# Fitting a minibinder to adenosine kinase

This site on adenosine kinase from an unclassified *Mesorhizobium* mixes greasy side chains with charged groups and exposed backbone. A binder must cover the oily patches while offering hydrogen bonds to the polar atoms it screens from water.

Target sequence: MPDYDVLCIGNAIVDIIAQCEEDFLEINGIIKGAMNLIDTHRAELLYSRMGPAIEASGGSAGNTAAGVASFGGRAAFFGKVSNDALGEIYAHDIHAQGVAFDTRPLEGEPPTARSMIFVTPDGERSMNTYLGACVELGPEDVEADKASGAKVTYFEGYLWDPPRAKEAIRQT

Starting minibinder, 77 residues: ESRVVRVDGLRVQFVKDRGRYTIGVSFNKNDEEEVERAKKIAELLLEAVKEEVDRYTVSFESYPDSDFAQFVISFKR

Folding the sequences together gives this model.
């Protein structure tokens, strides 16, 4: 009997959400409404300038797993965090939503992914994502027992059929 | 360091950070022509990455309250 209805694989990202005024985007060179990828230095800079914020587990595949769990399904998620405060926040939050999350965290570098999301008064979201530990997810992290125990394996990177992503899934 | 270019009208971002390269292809997920265009661009980029490295990640990010989604390719040299 399968242990899970769905298994999701993707980026483990902590969303850090703050309200801001329009001029904050201009002063900080943030492209309004865009999904921006950022490096370590930029992530540190923007975080230092953020106002009060809410932190929550994010990422498309993780949110899908949480959605299944919210409807009473059995969901598991594979995604890489680091052994740091944000990694603990991610794990705590996704567990609280009823999702199994047992991917072994990185020790050391890089740190857990975060997306700094600035919400302007018109409600538009300007996202600044540092992928950090997410990019270290590999075949070794996807547990074969959990994958074989799932009815459906959902790979959120709707990858128009890339060999490397399929190879990682196959080893589960 | 980051660069943004337009490829066939779509925003493509290249990020280099401490030996790691990340490429984001942004598109309107509710526009079927943009979706197909983004897939083609991402496939071409991925084929180029495969020629350079043995290990890479490819992912998809989307939020329900946004029209935009992103294909993300990341690798280390």
């Amino acid at each position: 009997m399968p242990d899970y209805d769905v298994l999701c694989i993707g980026n483990a990202i902590v969303d850090i959400i703050a309200q801001c005024e329009e001029d904050f985007l201009e002063i900080n060179g943030i492209i309004k409404g865009a999904m921006n990828l950022i490096d370590t230095h930029r992530a540190e800079l923007l975080y230092s300038r953020m106002g009060p914020a809410i932190e929550a587990s994010g990422g498309s595949a993780g949110n899908t797993a949480a959605g299944v769990a919210s409807f009473g399904g059995r969901a598991a998620f594979f995604g890489k965090v680091s052994n740091d405060a944000l990694g603990e926040i991610y794990a705590h939050d996704i567990h609280a939503q009823g999702v199994a999350f047992d991917t072994r965290p990185l020790e050391g570098e890089p740190p857990t992914a975060r997306s700094m999301i600035f919400v302007t008064p018109d409600g538009e979201r300007s996202m600044n994502t540092y992928l950090g530990a997410c990019v270290e997810l590999g075949p070794e992290d996807v547990e074969a027992d959990k994958a074989s125990g799932a009815k459906v394996t959902y790979f959120e990177g709707y990858l128009w059929d890339p060999p490397r992503a399929k190879e990682a899934i196959r080893q589960t | 360091e980051s660069r943004v270019v337009r490829v066939d009208g779509l925003r493509v971002q290249f990020v280099k950070d401490r030996g790691r390269y990340t490429i984001g292809v942004s598109f309107n997920k509710n526009d079927e022509e943009e979706v197909e265009r983004a897939k083609k661009i991402a496939e071409l980029l991925l084929e180029a990455v495969k020629e350079e490295v043995d290990r890479y990640t490819v992912s998809f990010e989307s939020y329900p309250d946004s029209d935009f989604a992103q294909f993300v390719i990341s690798f280390k040299r």

All structures and binding outcomes here are computed, not measured. Each mutant adds swaps to the working design, meaning the best binder so far.

## G24A/F60Y/S62P/Y63D

Binder Gly24 grazes target Leu37, Phe60 rests on Glu156 and Gly157, and Ser62 brushes Ser60. Binder Tyr63 hydrogen-bonds to target Asp15 and touches Met127. Does G24A/F60Y/S62P/Y63D outperform the starting design at binding?

Prediction: No, it is expected to underperform by far. Binder Asp63 forms a salt bridge with target Arg125, but the pose shifts and binder Glu61 loses its bond to target Ser60. Proline may distort the binder's fourth strand, though its effect is not isolated.

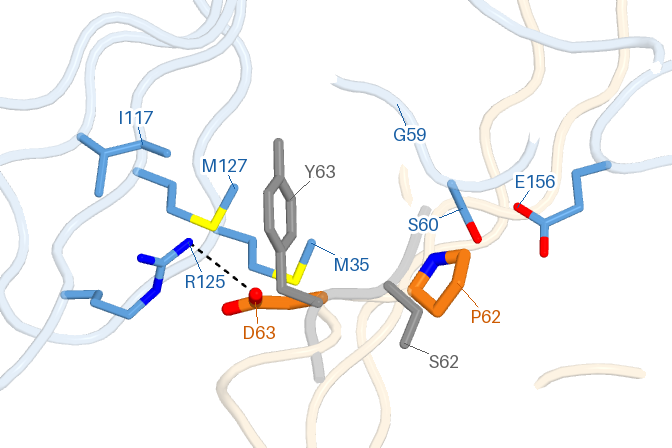
Y63D and S62P (old side chains gray, new orange) among blue target residues including Ser60, Arg125 and Met127. Here and below, any dashes link polar atoms that lie close in one sampled model; the description keeps to bonds found in a majority of the models.

## R55D/F60Y/Y63D/D65E

Binder Arg55 and Asp65 form salt bridges with target Glu140 and Arg125, respectively; binder Phe60 and Tyr63 sit as before. Would R55D/F60Y/Y63D/D65E lose grip on the target?

Prediction: No, its modelled grip tightens, and it becomes the working design. Binder Asp63 takes over the Arg125 bridge, Glu65 stays against that arginine, Tyr60 touches target Glu156, and Asp55 has no steady partner. The relocated charge pair may help. Since F60Y and Y63D recur here, the previous setback more likely involves S62P or G24A.

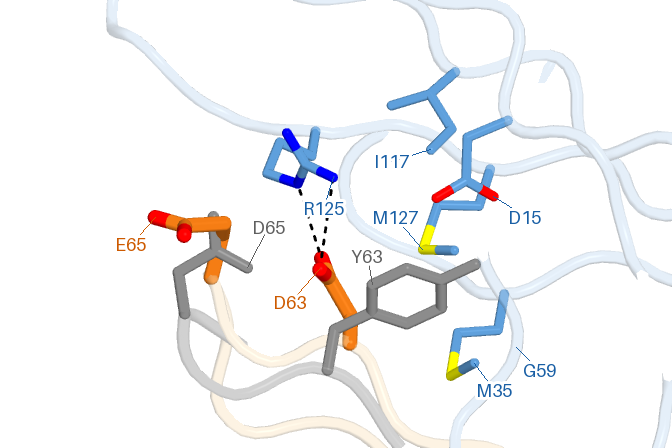
Y63D and D65E near target Asp15, Arg125 and Met127.

## R11F/F68Y

Binder Arg11 now only grazes target Ile31 and Asn36, while Phe68 leans on target Met35. How would R11F/F68Y change engagement with the target?

Prediction: It weakens computed engagement. Binder Tyr68 keeps the methionine contact, but Phe11 finds no lasting partner. Losing arginine's long polar reach may be the cost.

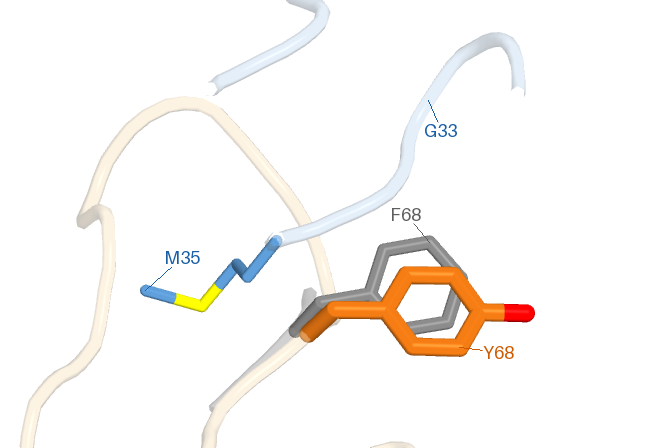
F68Y beside target Gly33 and Met35.

## K40R/D55F/S59L/E61L

Binder Lys40 and Asp55 lack steady contacts. Ser59 and Glu61, on its fourth strand, hydrogen-bond to target Asn11, and Glu61 also bonds to the target's Ser60 backbone. Is K40R/D55F/S59L/E61L likely to make the binder stickier?

Prediction: No, predicted binding is about unchanged. Binder Phe55, Leu59 and Leu61 meet target Trp160, Asn11 and Leu131, respectively. This packing, plus a new bond from the binder's Tyr60 backbone to Asn11, may offset the lost hydrogen bonds.

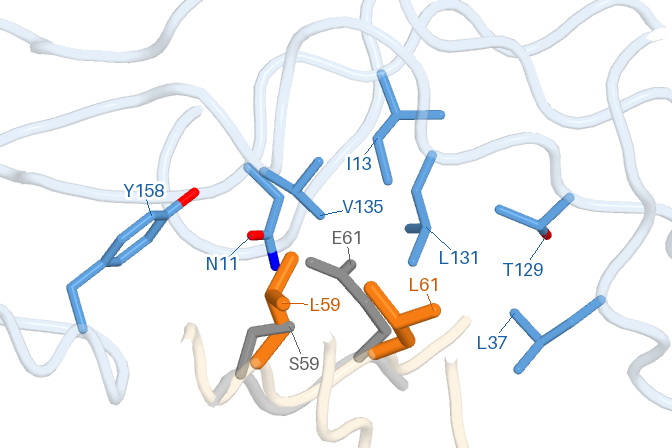
E61L and S59L near target Asn11, Ile13 and Leu131.

## D54P/F68A

Binder Asp54 lies in a loop without steady target contact, and Phe68 rests on target Met35. Does D54P/F68A outperform the working design?

Prediction: No, they are predicted to perform alike. Binder Pro54 skims target Pro163, and Ala68 still reaches Met35, suggesting that this contact needs no aromatic ring.

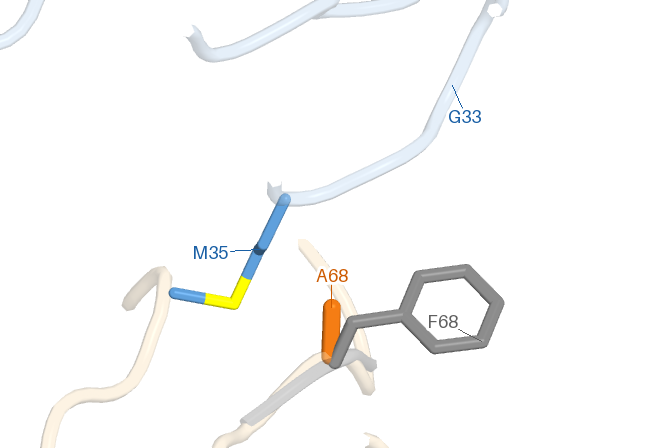
F68A beside target Gly33 and Met35.

## D54F/E65F

In the binder's loops, Asp54 has no regular partner and Glu65 lies against target Arg125. Would D54F/E65F lose grip?

Prediction: No, its computed grip stays about the same. Binder Phe54 remains unengaged, while Phe65 lies along the arginine. Position 65 apparently can spare its charge, perhaps because binder Asp63 supplies the salt bridge.

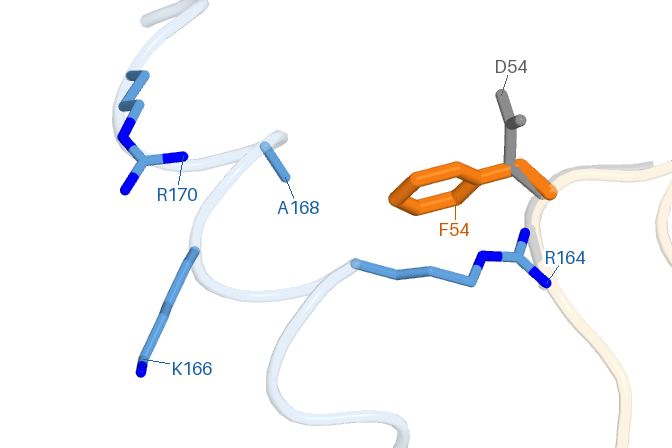
D54F with target Arg164, Lys166, Ala168 and Arg170.

## E1R/D17T/E65M/A69S

Binder Glu1 bonds through its backbone to target Asp39, and Asp17 hydrogen-bonds to the side chain and backbone of target Thr40. Binder Glu65 touches target Arg125, and Ala69 grazes Met35. How would E1R/D17T/E65M/A69S change engagement?

Prediction: Modelled engagement weakens. Binder Thr17 touches Asp39 but drops the Thr40 bonds, while the other swaps preserve their contacts. Those bonds seem to outweigh any relief from separating like charges at binder Asp17 and target Asp39.

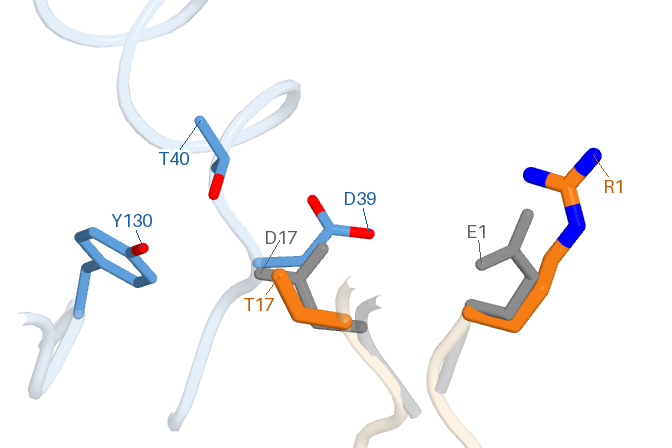
D17T and E1R near target Asp39, Thr40 and Tyr130.

## D55S/E65T

Binder Asp55 makes no lasting contact, and Glu65 leans on target Arg125. Is D55S/E65T likely to make the binder stickier?

Prediction: No, it is predicted to be less sticky. Binder Thr65 gains a hydrogen bond to Arg125 and Lys76 pairs with target Glu136, while binder Arg20 and Thr57 leave target Val135. These mixed changes do not clearly explain the decline.

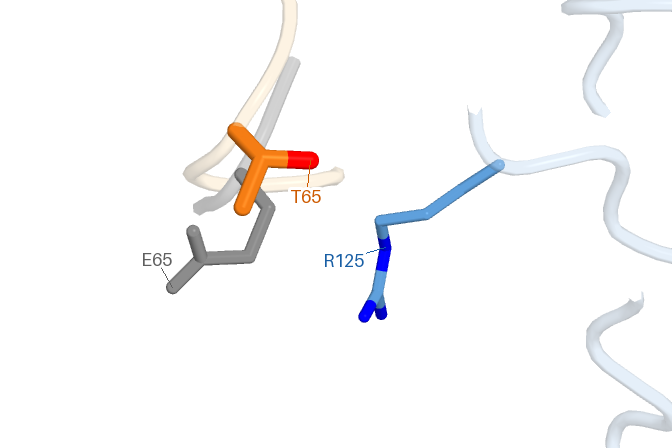
E65T beside target Arg125.

## E61M/A69L

Binder Glu61 hydrogen-bonds to target Asn11 and Ser60 and touches Ile13; binder Ala69 brushes target Met35. Does E61M/A69L outperform the working design?

Prediction: No, it is expected to underperform. Binder Met61 settles against target Thr129 and Leu131, and binder Phe68 loses Met35. Methionine cannot replace glutamate's hydrogen bonds, and unlike the earlier Leu61 mutant, this one gains no backbone bond that might compensate.

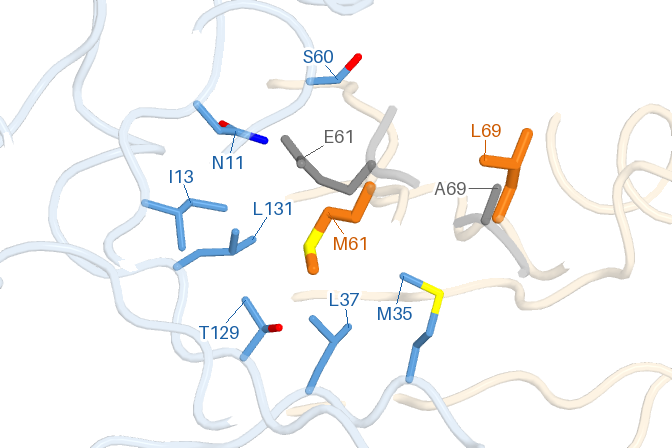
E61M and A69L with target Asn11, Met35, Ser60, Thr129 and Leu131.

## R11F/D17Y

On the binder's second strand, Arg11 skims target Ile31 and Asn36, and Asp17 bonds to target Thr40. Would R11F/D17Y lose grip?

Prediction: Yes, its predicted grip loosens sharply. Binder Phe11 has no steady partner, and Tyr17 rests on Thr40 without hydrogen bonding. The drop exceeds that of R11F/F68Y, suggesting that a bulky ring poorly replaces aspartate's compact hydrogen-bond acceptor.

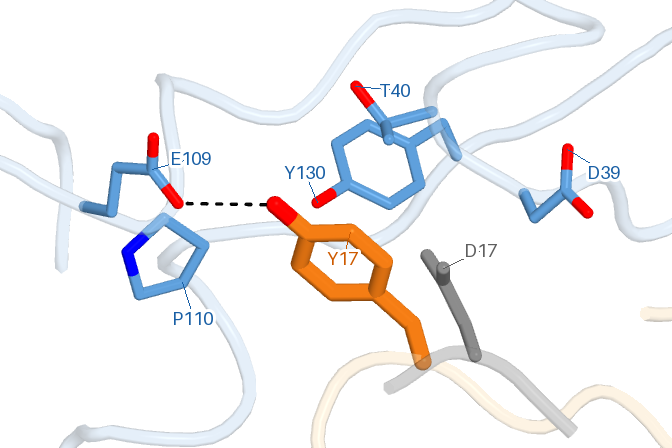
D17Y near target Asp39, Thr40 and Glu109.

## R11Y/R18K

Binder Arg11 lightly touches target Ile31 and Asn36, while its loop residue Arg18 has no stable contact. How would R11Y/R18K change engagement?

Prediction: It weakens computed engagement. Binder Lys18 reaches target Thr40, but Tyr11 is disengaged. Aromatic rings seem unsuited to position 11, although that change is never tested alone.

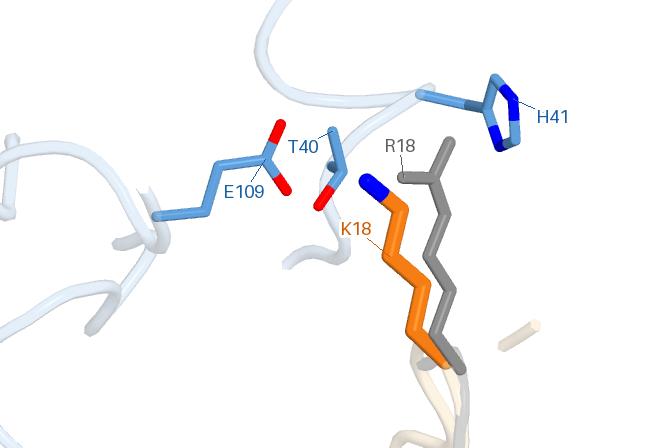
R18K near target Thr40, His41 and Glu109.

## E1L/Q13D/R18E/E61P

Binder Glu1 bonds to target Asp39, Gln13 to the Leu37 backbone, and Glu61 to Asn11 and Ser60; binder Arg18 lacks a steady partner. Is E1L/Q13D/R18E/E61P likely to make the binder stickier?

Prediction: No, it is predicted to be far less sticky. Binder Leu1 and Asp13 retain their bonds, but Pro61 loses glutamate's and the pose shifts. Proline lacks a backbone NH and restricts backbone angles, so it plausibly disrupts the fourth strand.

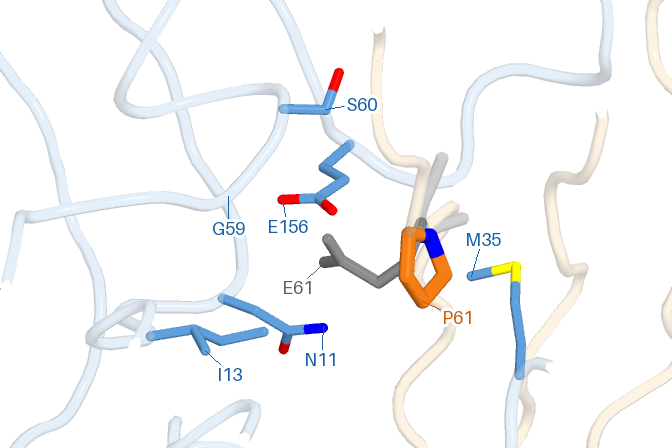
E61P with target Asn11, Met35, Ser60 and Glu156.

## T57I/E65L

Binder Thr57 sits against target Val135, and Glu65 against target Arg125. Does T57I/E65L outperform the working design?

Prediction: No, their modelled binding is alike. Binder Ile57 and Leu65 keep the same partners, so extra greasiness here appears to add little.

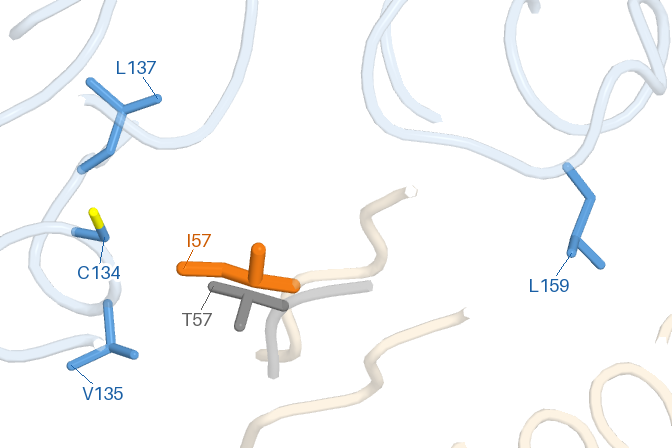
T57I near target Cys134, Val135, Leu137 and Leu159.

## V15L/T57D

Binder Val15 lies against target Leu37 and Asp39, and Thr57 touches target Val135. Would V15L/T57D lose grip?

Prediction: No, its computed grip tightens, making it the new working design. Binder Leu15 keeps valine's contacts and adds target Ile38, while Asp57 only grazes Val135. Leucine's longer reach along the target strand is a plausible cause, but the swaps are not tested separately.

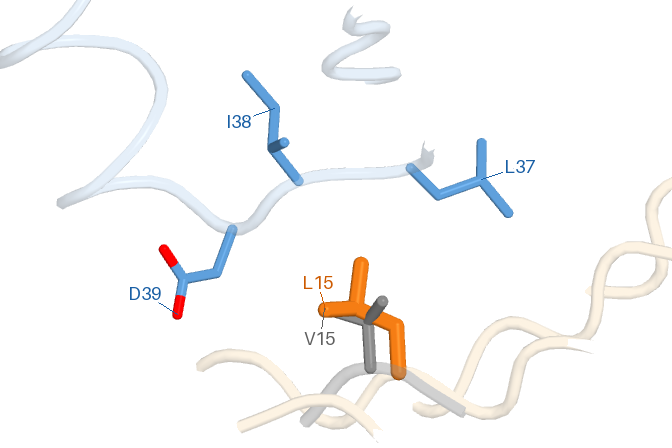
V15L beside target Leu37, Ile38 and Asp39.

## Q13R/K39I

Binder Gln13 now hydrogen-bonds to target Asn36 and the Leu37 backbone. Lys39, in the binder's helix, rests on target Trp160. How would Q13R/K39I change engagement?

Prediction: Expected engagement weakens greatly. Binder Arg13 keeps Asn36 but loses the backbone bond, and Ile39 meets target Pro162 and Lys166 instead of Trp160. Binder Arg11 and Gln70 also lose hydrogen bonds, and Phe71 leaves the tryptophan. Disturbing both patches probably outweighs the contacts gained elsewhere.

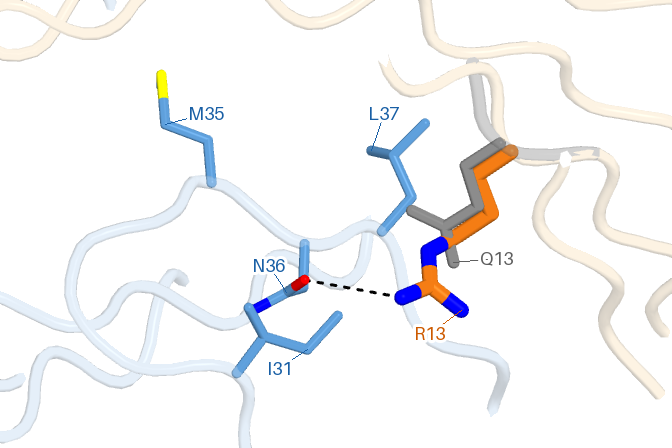
Q13R near target Met35, Asn36 and Leu37.

## R20Y/E43K/F68L/A69T

Binder Arg20 and Phe68 rest on target Val135 and Met35, respectively, while binder Glu43 and Ala69 brush target Trp160 and Met35. Is R20Y/E43K/F68L/A69T likely to make the binder stickier?

Prediction: No, predicted binding is about unchanged. Binder Tyr20 hydrogen-bonds to target Glu136, and Leu68 spreads over target Gly33, Ala34, Met35 and Met127. Why these added contacts bring no gain is unclear.

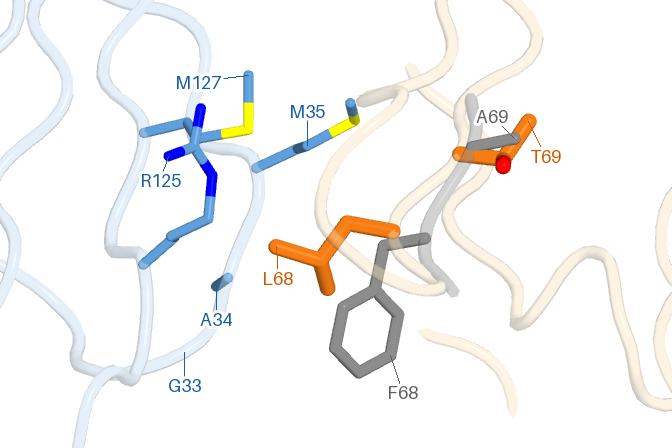
F68L and A69T near target Gly33, Ala34, Met35 and Met127.

## What this target wants from a binder

The best design overall carries R55D/F60Y/Y63D/D65E and V15L/T57D. It is predicted to bind far better than the start, with a confidently modelled interface.

Final sequence: ESRVVRVDGLRVQFLKDRGRYTIGVSFNKNDEEEVERAKKIAELLLEAVKEEVDDYDVSYESDPESDFAQFVISFKR

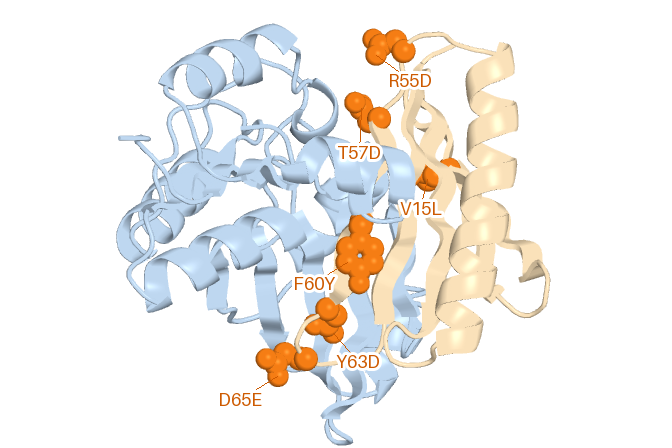
The final complex, with the target pale blue, the binder pale orange and side chains that differ from the start as orange spheres.

Along target Met35 to Thr40, the predictions favor hydrogen-bonding side chains around a hydrophobic contact. Binder Arg11, Gln13 and Gln70 bond to the target backbone, Leu15 covers target Leu37 and Ile38, and the short Asp17 holds target Thr40.

On the binder's fourth strand, they favor an acid at position 63 facing target Arg125, and polar Ser59 and Glu61 facing target Asn11 unless other contacts compensate. Binder Lys39, Ala42, Val58 and Phe71 supply hydrocarbon surface against target Trp160. Binder positions 54, 65 and 68 accept several kinds of side chain.

The predictions disfavor mutants with proline at binder position 61 or 62, aromatic rings at 11, or replacements for Gln13 or Asp17. Because every mutant combines swaps, these preferences remain inferences.